The target is a flavodoxin from Atopobiaceae, a member of a family of small electron-transfer proteins. The binder, an 88-residue helical minibinder, covers a site made mostly of loops: one rich in threonine and glycine that leads into a helix, and neighbors bearing a tryptophan and several acidic residues.

All structures and outcomes here come from computer prediction, with no laboratory measurement behind them.

Target sequence: MGKSVAIVYWTGTGNTEEMAQAFEAGVTEAGGTPKLVGVADFSAGEVSSYDALAFGCPAMGDEELESEEFEPVWDACKEVLGGRPVVLFGSYAWADGDWMVNWKENADAASVNVVATVTAFEAPDDDAQAALKAAAKTLVEA

Starting binder: SELEKFRERVREQMKRIMKRINEIEDEEKKKLAKKYVSLENDMPDAEAIEEMLNIAEKFIDGKLTKEEFEKRAEEHVEKVIEERRRRR

Here is the predicted structure of the unmutated complex.
């Protein structure tokens, strides 16, 4: 059986959801078993049910994670991920993608095994979709 | 190109709007404006982003009540979601 992968994401108007869907297709193409789930329906207690995880959140505020739903779940999950490989992804539209740098640093401080990050400027174009599928393969094979 | 120039103008507009939002003293007004303007990072294109920024600027300028701003912002979000579904 292929690696089980939870793809946990938040989206407001759809870019990050498109990224999550491309990632899901990439996990399937790499031989994994993906589960696409909105962050409101996921909790840290579910982490142990999966071999690997991906987390998706667009840049919010001044280069922050979405604070009402996503950040609390991420903060809980990062403490129990263990050595499970993780991909981080999300979209942005105006700054330099600094939220992803900050998010990766936050993950590293909690010893999360981040094996790739993927960002997309505005809606994910063909290059961003290819990067998402490559990151999905990396996650499955990690 | 003309598309790149438009995207740059919208990006500059966003920087100005975010700066103004962060300077708002009324915490409820600041939080409401930030909520909707932050959705731009998840929006499909610069045209959708610009429309939200224009609505937010009217709210920041005091030309819309909180209720009027929420209604217009939510209508725009719904329109963006509906248009995205139709493009599938």
């Amino acid at each position: 059986m292929g690696k089980s992968v939870a793809i946990v994401y938040w989206t407001g108007t759809g870019n990050t959801e498109e990224m999550a869907q491309a990632f899901e297709a990439g996990v399937t193409e790499a031989g994994g078993t993906p589960k696409l789930v909105g962050v409101a329906d996921f909790s840290a207690g579910e982490v142990s049910s999966y071999d690997a995880l991906a987390f998706g959140c667009p840049a919010m505020g001044d280069e922050e994670l979405e604070s009402e739903e996503f950040e609390p779940v991420w903060d809980a999950c990062k403490e129990v991920l263990g050595g499970r490989p993780v991909v981080l992804f999300g979209s942005y539209a105006w700054a330099d993608g600094d939220w992803m740098v900050n998010w990766k640093e936050n993950a590293d401080a909690a010893s999360v095994n981040v094996v790739a990050t993927v960002t997309a400027f505005e809606a994910p174009d063909d290059d961003a979709q290819a990067a998402l599928k490559a990151a999905a393969k990396t996650l499955v094979e990690a | 190109s003309e598309l790149e120039k438009f995207r740059e103008r919208v990006r500059e507009q966003m920087k100005r709007i975010m700066k103004r939002i962060n300077e708002i003293e009324d915490e409820e007004k600041k939080k409401l404006a930030k909520k909707y303007v932050s959705l731009e990072n998840d929006m499909p294109d610069a045209e959708a982003i610009e429309e939200m920024l224009n609505i937010a600027e009217k709210f920041i300028d005091g030309k819309l009540t909180k209720e009027e701003f929420e209604k217009r912002a939510e209508e725009h979000v719904e329109k963006v979601i509906e248009e995205r579904r139709r493009r599938r």

At the start, binder helix 1 lies against target W94, helix 2 reaches the target's T11–T16 loop, and helix 4 flanks that loop. Each variant is compared with the parent, the best design so far.

## Positions 42 and 49

What do D42->E/I49->L, in helices 2 and 3, do to the design?

Result: The pair is predicted to be deleterious. In the parent, D42 hydrogen-bonds to target T11, T16 and S91 and to the backbone from G12 through T16, while I49 only grazes target A93. The variant cannot be placed reliably. Glutamate may be too long for the loop, though the two replacements are not separated.

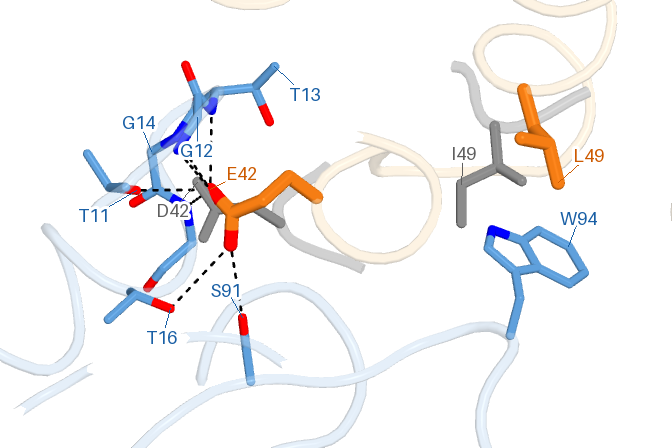
D42->E/I49->L near target T11–T16, S91 and W94, with old side chains gray, new ones orange and target residues blue. Throughout, dashed lines are the polar contacts of just the one model drawn; only those that persist from model to model count as bonds in the text.

## Methionine at 40, tyrosine at 84

How does E40->M/R84->Y fare?

Result: It is predicted to be strongly deleterious. Binder R84, on helix 4, hydrogen-bonds to target N15 and the T13 backbone and forms a salt bridge with E18; binder E40 hardly reaches the target. No dependable binding arrangement emerges, perhaps because tyrosine cannot supply arginine's positive charge.

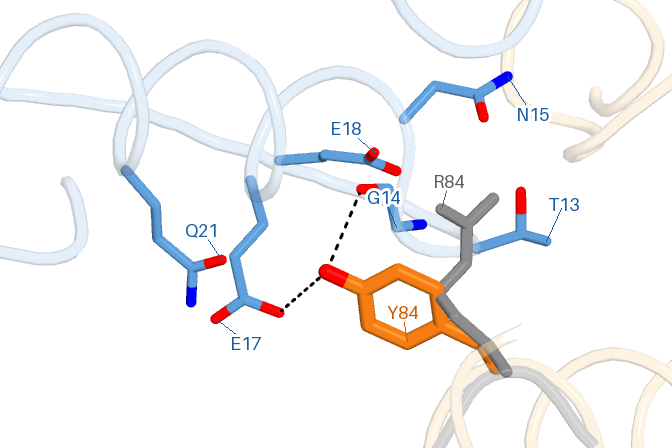
R84->Y beside target T13, G14, N15 and E18.

## Tyrosine at 40, histidine at 84

What about E40->Y/R84->H at the same positions?

Result: This too is predicted to be strongly deleterious, and the binder's placement is uncertain. Histidine is shorter than arginine and mostly uncharged, so it probably cannot bridge to target E18. The bulky tyrosine could also contribute.

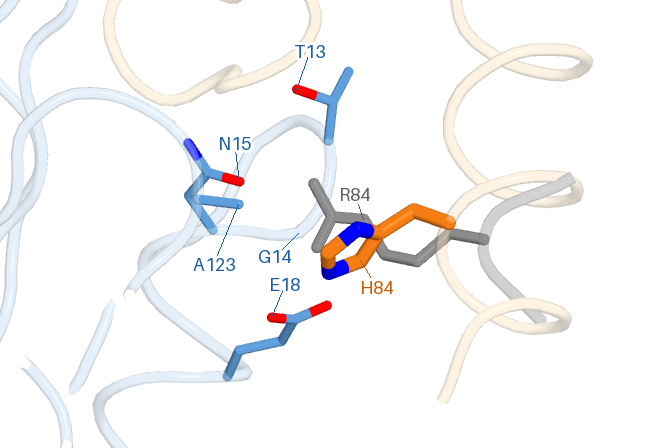
R84->H, overlaid on the parent's pose, near target T13, N15 and E18.

## Positions 41 and 42

What follows from N41->T/D42->S, at the end of helix 2?

Result: The variant is predicted to be deleterious. The parent's N41 hydrogen-bonds to the backbones of target A59 and A93, linking two loops next to the D42 network. The new complex is too uncertain to read, but both side chains lose reach, and serine also gives up the negative charge that suits backbone NH groups.

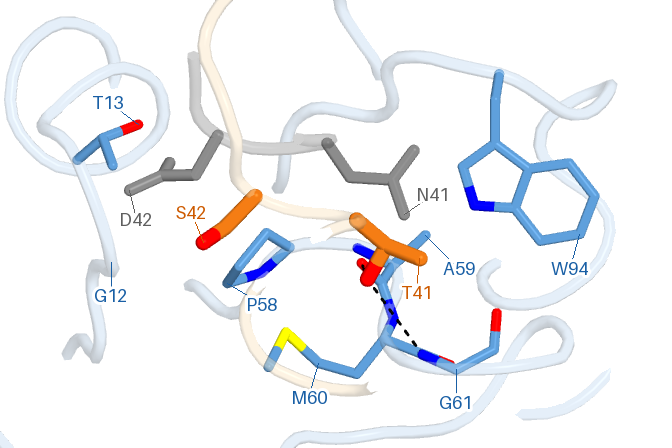
N41->T/D42->S among target G12, T13, P58–G61 and W94.

## Arginine at 34, valine at 84

How does the design respond to K34->R/R84->V?

Result: The effect is predicted to be strongly deleterious. In the parent, K34 of helix 2 rests against target G61. Arginine keeps the charge there, whereas valine cannot make the polar contacts of binder R84. That makes position 84 the likelier cause, although there is no trustworthy pose to check.

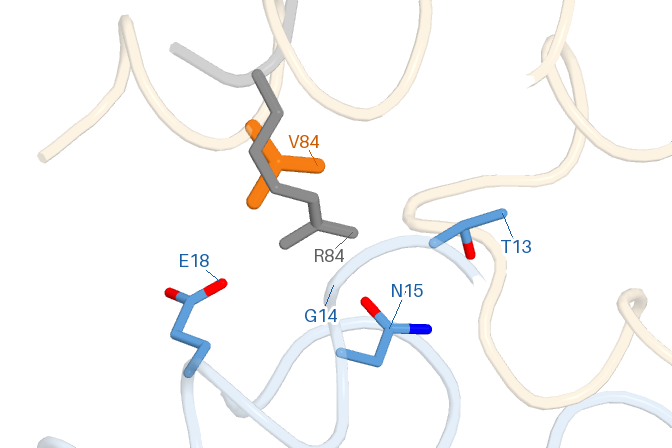
R84->V facing target T13, G14, N15 and E18.

## Positions 81 and 88

What does I81->A/R88->E do near the binder's C terminus?

Result: It is predicted to be deleterious, with no well-defined docking. Binder I81 only brushes target G12 and T13, and binder R88 skims target E17 and Q21. Such light contacts explain little, though a new glutamate might be repelled by E17.

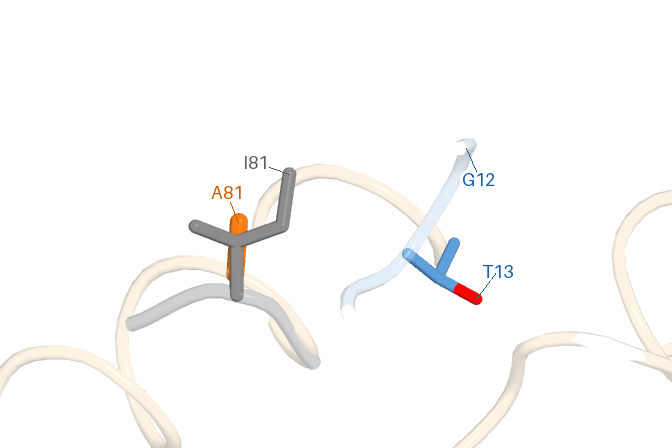
I81->A next to target G12 and T13.

## Positions 34 and 46

What happens with K34->G/A46->I, in helices 2 and 3?

Result: These replacements are predicted to be deleterious. One removes the side chain lying against target G61, and the other adds bulk at the edge of target E122. Glycine may loosen the helix or isoleucine may crowd its surroundings, but the modelled complex is too unreliable to say.

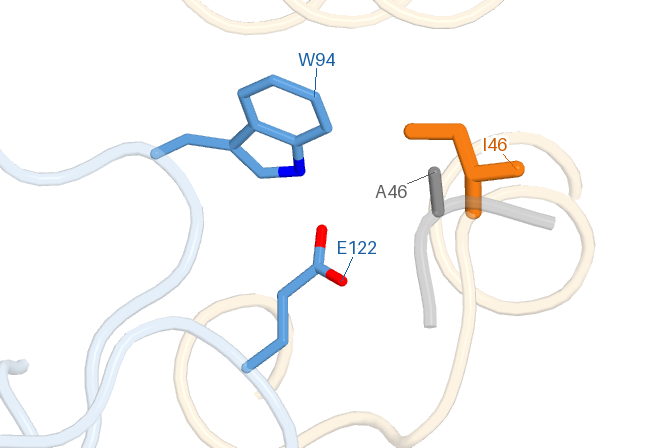
A46->I near target W94 and E122.

## Histidine at 11

How does R11->H, alone in helix 1, compare?

Result: It is predicted to be beneficial and becomes the new parent. Arginine lay against target W94 and F121, while histidine just grazes A93. Elsewhere, binder K34 gains a salt bridge with target D62, and binder M18 leaves target G61. The smaller residue may let the binder settle differently, since its own contacts do not explain the gain.

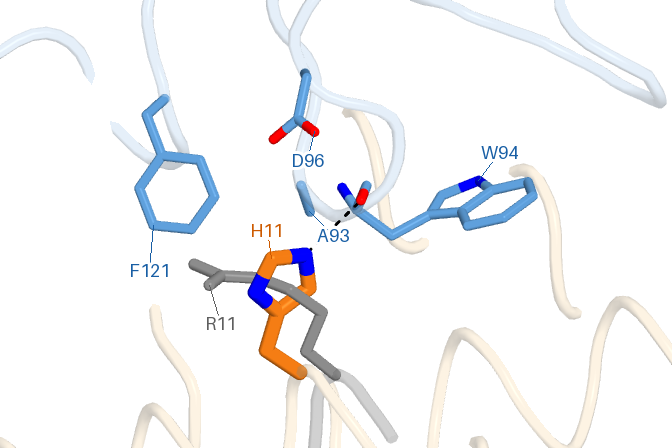
R11->H among target A93, W94, D96 and F121.

## Glutamate at 34, glycine at 84

What is the effect of K34->E/R84->G?

Result: The combination is predicted to be deleterious. Neither new residue keeps a steady contact, so the salt bridges to target D62 and E18 disappear. Binder N22 also loses its hydrogen bond to D62, and binder K15 and M18 come away from target W94. Positive charges appear to suit these acidic edges of the site.

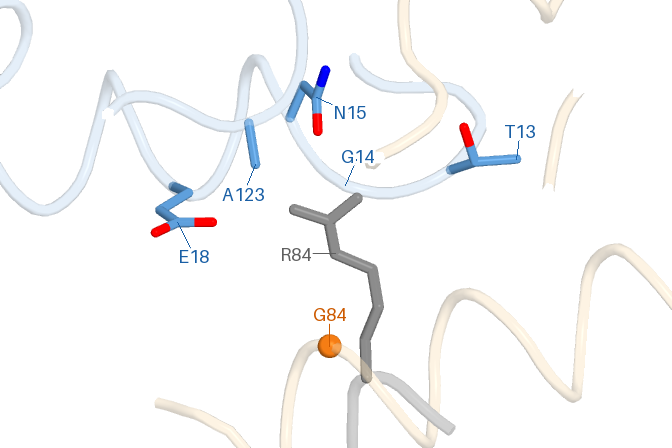
R84->G opposite target T13, N15 and E18.

## Positions 14 and 16

What comes of M14->G/R16->K, both in helix 1?

Result: This pair is predicted to be beneficial, and both replacements are carried forward. Binder M14 pressed against target A93 and W94, whereas glycine scarcely meets W94. Binder V37 now contacts that tryptophan and hydrogen-bonds to it through its backbone, and binder K15 gains a salt bridge with target D96. Position 16 has no steady contact either way, so extra room for W94 is a plausible but unisolated cause.

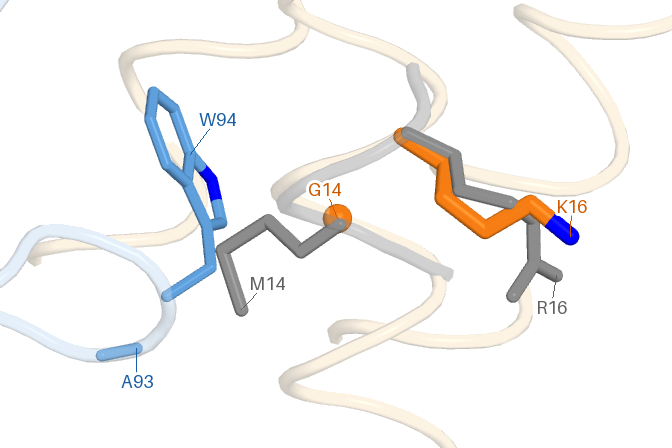
M14->G/R16->K with target A93 and W94.

## Positions 15 and 34

How does replacing two lysines, K15->Y/K34->N, turn out?

Result: It is predicted to be strongly deleterious. The salt bridges to target D96 and D62 both vanish: tyrosine finds no stable partner, and asparagine only brushes target G61. Binder N22, V37 and L39 lose hydrogen bonds too, suggesting that one or both lysines help position the helices.

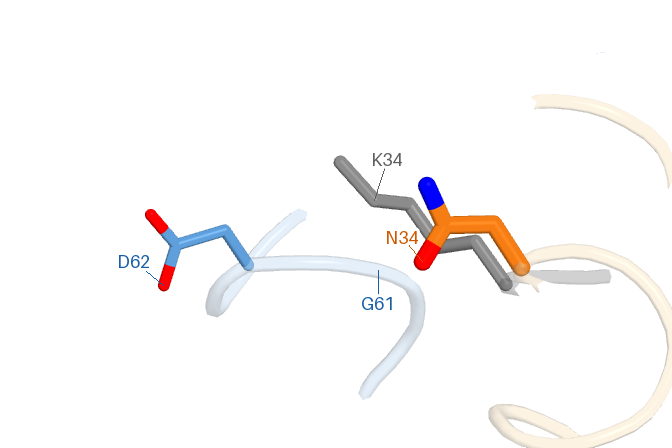
K34->N beside target G61 and D62.

## Positions 38 and 43

What does S38->Y/M43->T do, in helix 2 and the following loop?

Result: The change is predicted to be strongly deleterious. Tyrosine touches target M60, G61 and W94 but lacks serine's hydrogen bond to the G61 backbone. Threonine keeps methionine's backbone bonds to target T13 and N15 and swaps packing against T13 for another hydrogen bond. The large ring is the likelier problem, possibly wedging into a space suited to serine.

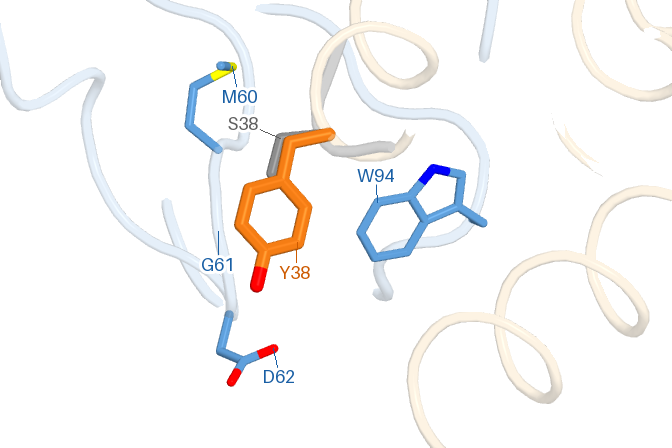
S38->Y against target M60, G61, D62 and W94.

## Positions 11 and 18

How does helix 1 take to H11->L/M18->F?

Result: Together they are predicted to be strongly deleterious. In the current parent, H11 hydrogen-bonds to the backbones of target A93 and W94; leucine still touches W94 but cannot make those bonds. Phenylalanine adds target D62 to methionine's contacts, yet binder V37 loses its hydrogen bond to W94 and binder K15 its salt bridge. Hydrophobic bulk seems a poor exchange for these polar contacts.

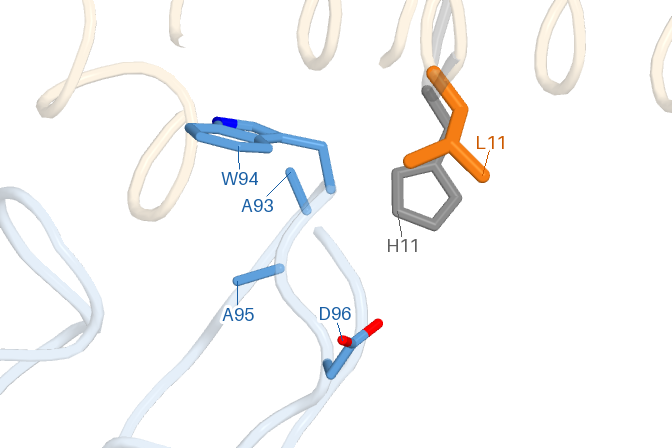
H11->L alongside target A93–D96.

## Positions 18 and 49

What happens with M18->N/I49->K?

Result: This variant is predicted to be strongly deleterious. Lysine gains contact with target W94 and a salt bridge with E122, but asparagine gives up most of methionine's packing against target G61 and W94. Binder H11, K15 and N22 each lose a polar contact, so a loosened helix 1 may outweigh the new bridge.

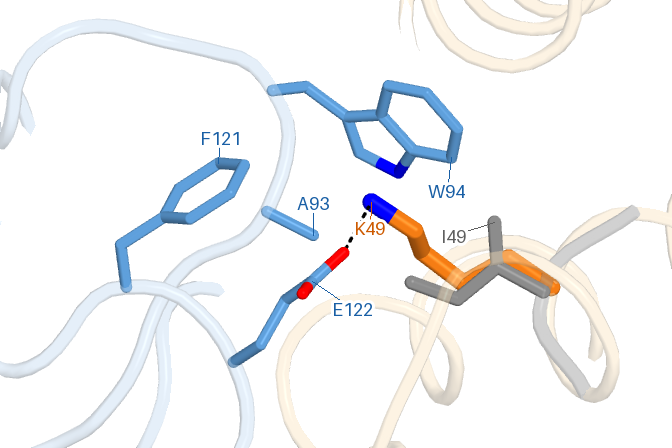
I49->K near target A93, W94, F121 and E122.

## Positions 40 and 51

Where does E40->G/E51->I, in helices 2 and 3, leave the design?

Result: It is predicted to be strongly beneficial, and the variant becomes the parent. Binder E40 had come to touch and hydrogen-bond with target W94, which glycine only skims. Binder I49 now packs against target W94 and E122, and binder D42 against target T13, although two other hydrogen bonds to W94 and the bridge to target D96 are lost. Removing the glutamate side chain may allow a closer fit. Position 51 makes no steady target contact, but could contribute through the binder's fold.

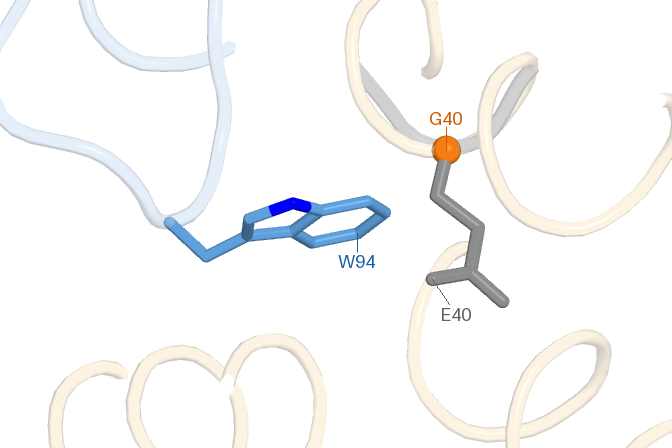
E40->G next to target W94.

## Valine at 7

What does R7->V do, early in helix 1?

Result: The replacement is predicted to be deleterious. Valine retains contact with target F121 but loses the salt bridge to E122. Binder H11 switches its hydrogen bond from the target's W94 backbone to E122, and binder I49 loses contact with E122. Arginine probably fits because it offers both packing and charge.

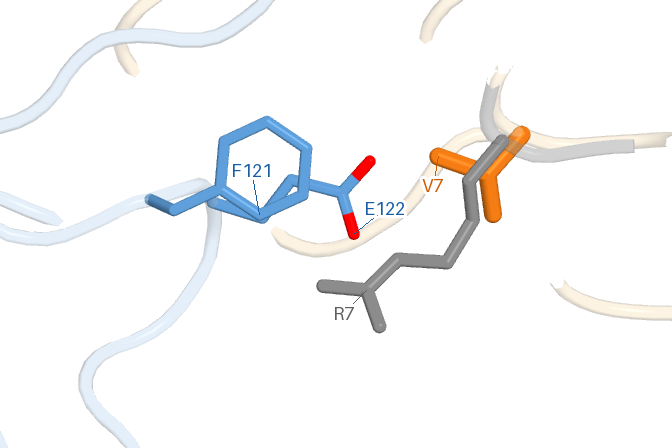
R7->V beside target F121 and E122.

## Leucine at 11

How does H11->L behave on its own?

Result: It is predicted to be deleterious. Leucine touches more of the target, reaching A93 and F121 as well as W94, but forfeits histidine's hydrogen bond to the W94 backbone. Binder K15 regains its bridge to target D96 without rescuing the design. With arginine also ranking below histidine, this position seems to prefer a compact polar side chain.

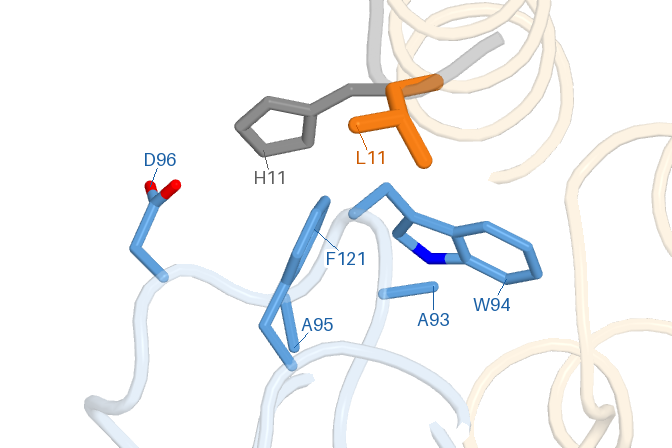
H11->L among target A93–D96 and F121.

## Positions 42 and 46

What is the outcome of D42->E/A46->N?

Result: The pair is predicted to be strongly deleterious. Glutamate still reaches target T11 and T16, but loses aspartate's hydrogen bonds to target S91 and the G14 and N15 backbone. Binder N41 also loses its bond to S91. Position 46 merely grazes target E122 before and after, which points to glutamate's extra carbon as the likelier cause.

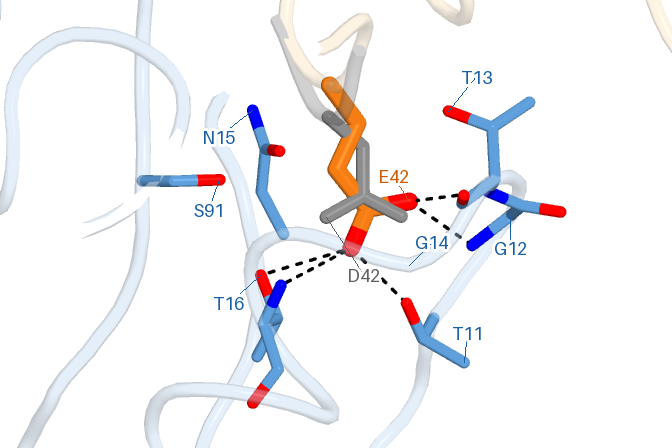
D42->E at target T11–T16 and S91.

## Positions 14 and 38

How does the binder fare with G14->A/S38->N?

Result: These replacements are predicted to be strongly deleterious. Alanine restores packing against target W94, while binder H11 loses its bond to that residue's backbone. Asparagine stays against target M60 but, like tyrosine earlier, misses the hydrogen bond to G61. Either position may lack room for a larger residue.

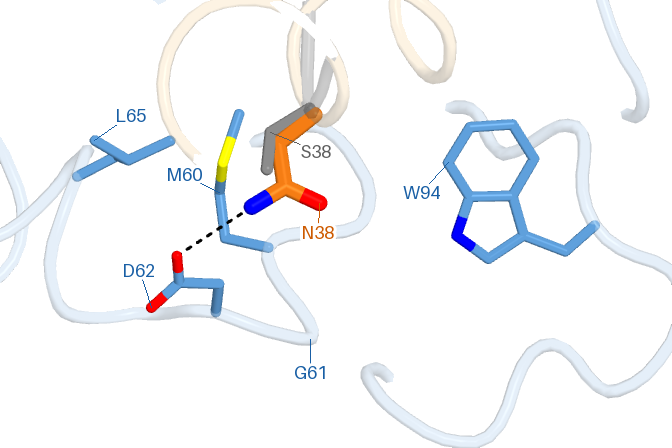
S38->N near target M60, G61, D62 and W94.

## What this target wants

The best design carries R11->H/M14->G/R16->K/E40->G/E51->I. Together these are predicted to be strongly beneficial relative to the start, and the interface is modelled with confidence.

Final binder: SELEKFRERVHEQGKKIMKRINEIEDEEKKKLAKKYVSLGNDMPDAEAIEIMLNIAEKFIDGKLTKEEFEKRAEEHVEKVIEERRRRR

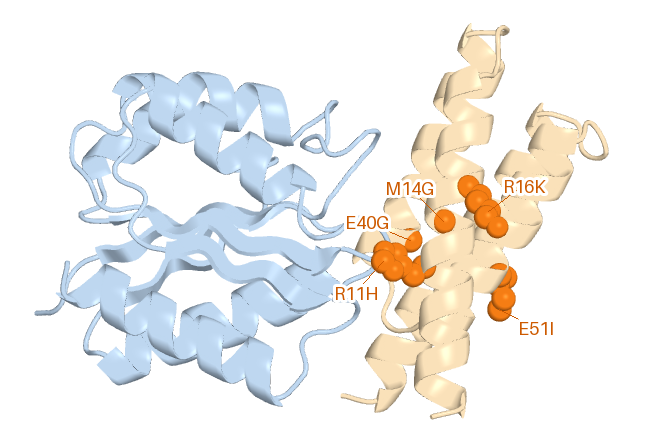
The final complex, with the target pale blue, the binder pale orange and side chains that differ from the start as orange spheres.

The predictions favor a precise polar core on helix 2: aspartate at 42 for the target's T11–T16 loop, asparagine at 41 for the A59 and A93 backbones, and serine at 38 for the G61 backbone. Around it, they favor positive side chains, with binder R7, K34 and R84 facing target E122, D62 and E18, respectively.

Target W94 appears to need room as well as contact. The preferred binder has glycine at 14 and 40, hydrophobic M18, V37, I49 and L53 around the tryptophan, and histidine at 11 to bond with its backbone.

The predictions argue against resizing binder D42, enlarging S38, removing those three positive charges or trading H11 for leucine, though most of this evidence comes from paired replacements. Extra contact alone is a poor guide here: every beneficial variant makes a side chain near target W94 smaller.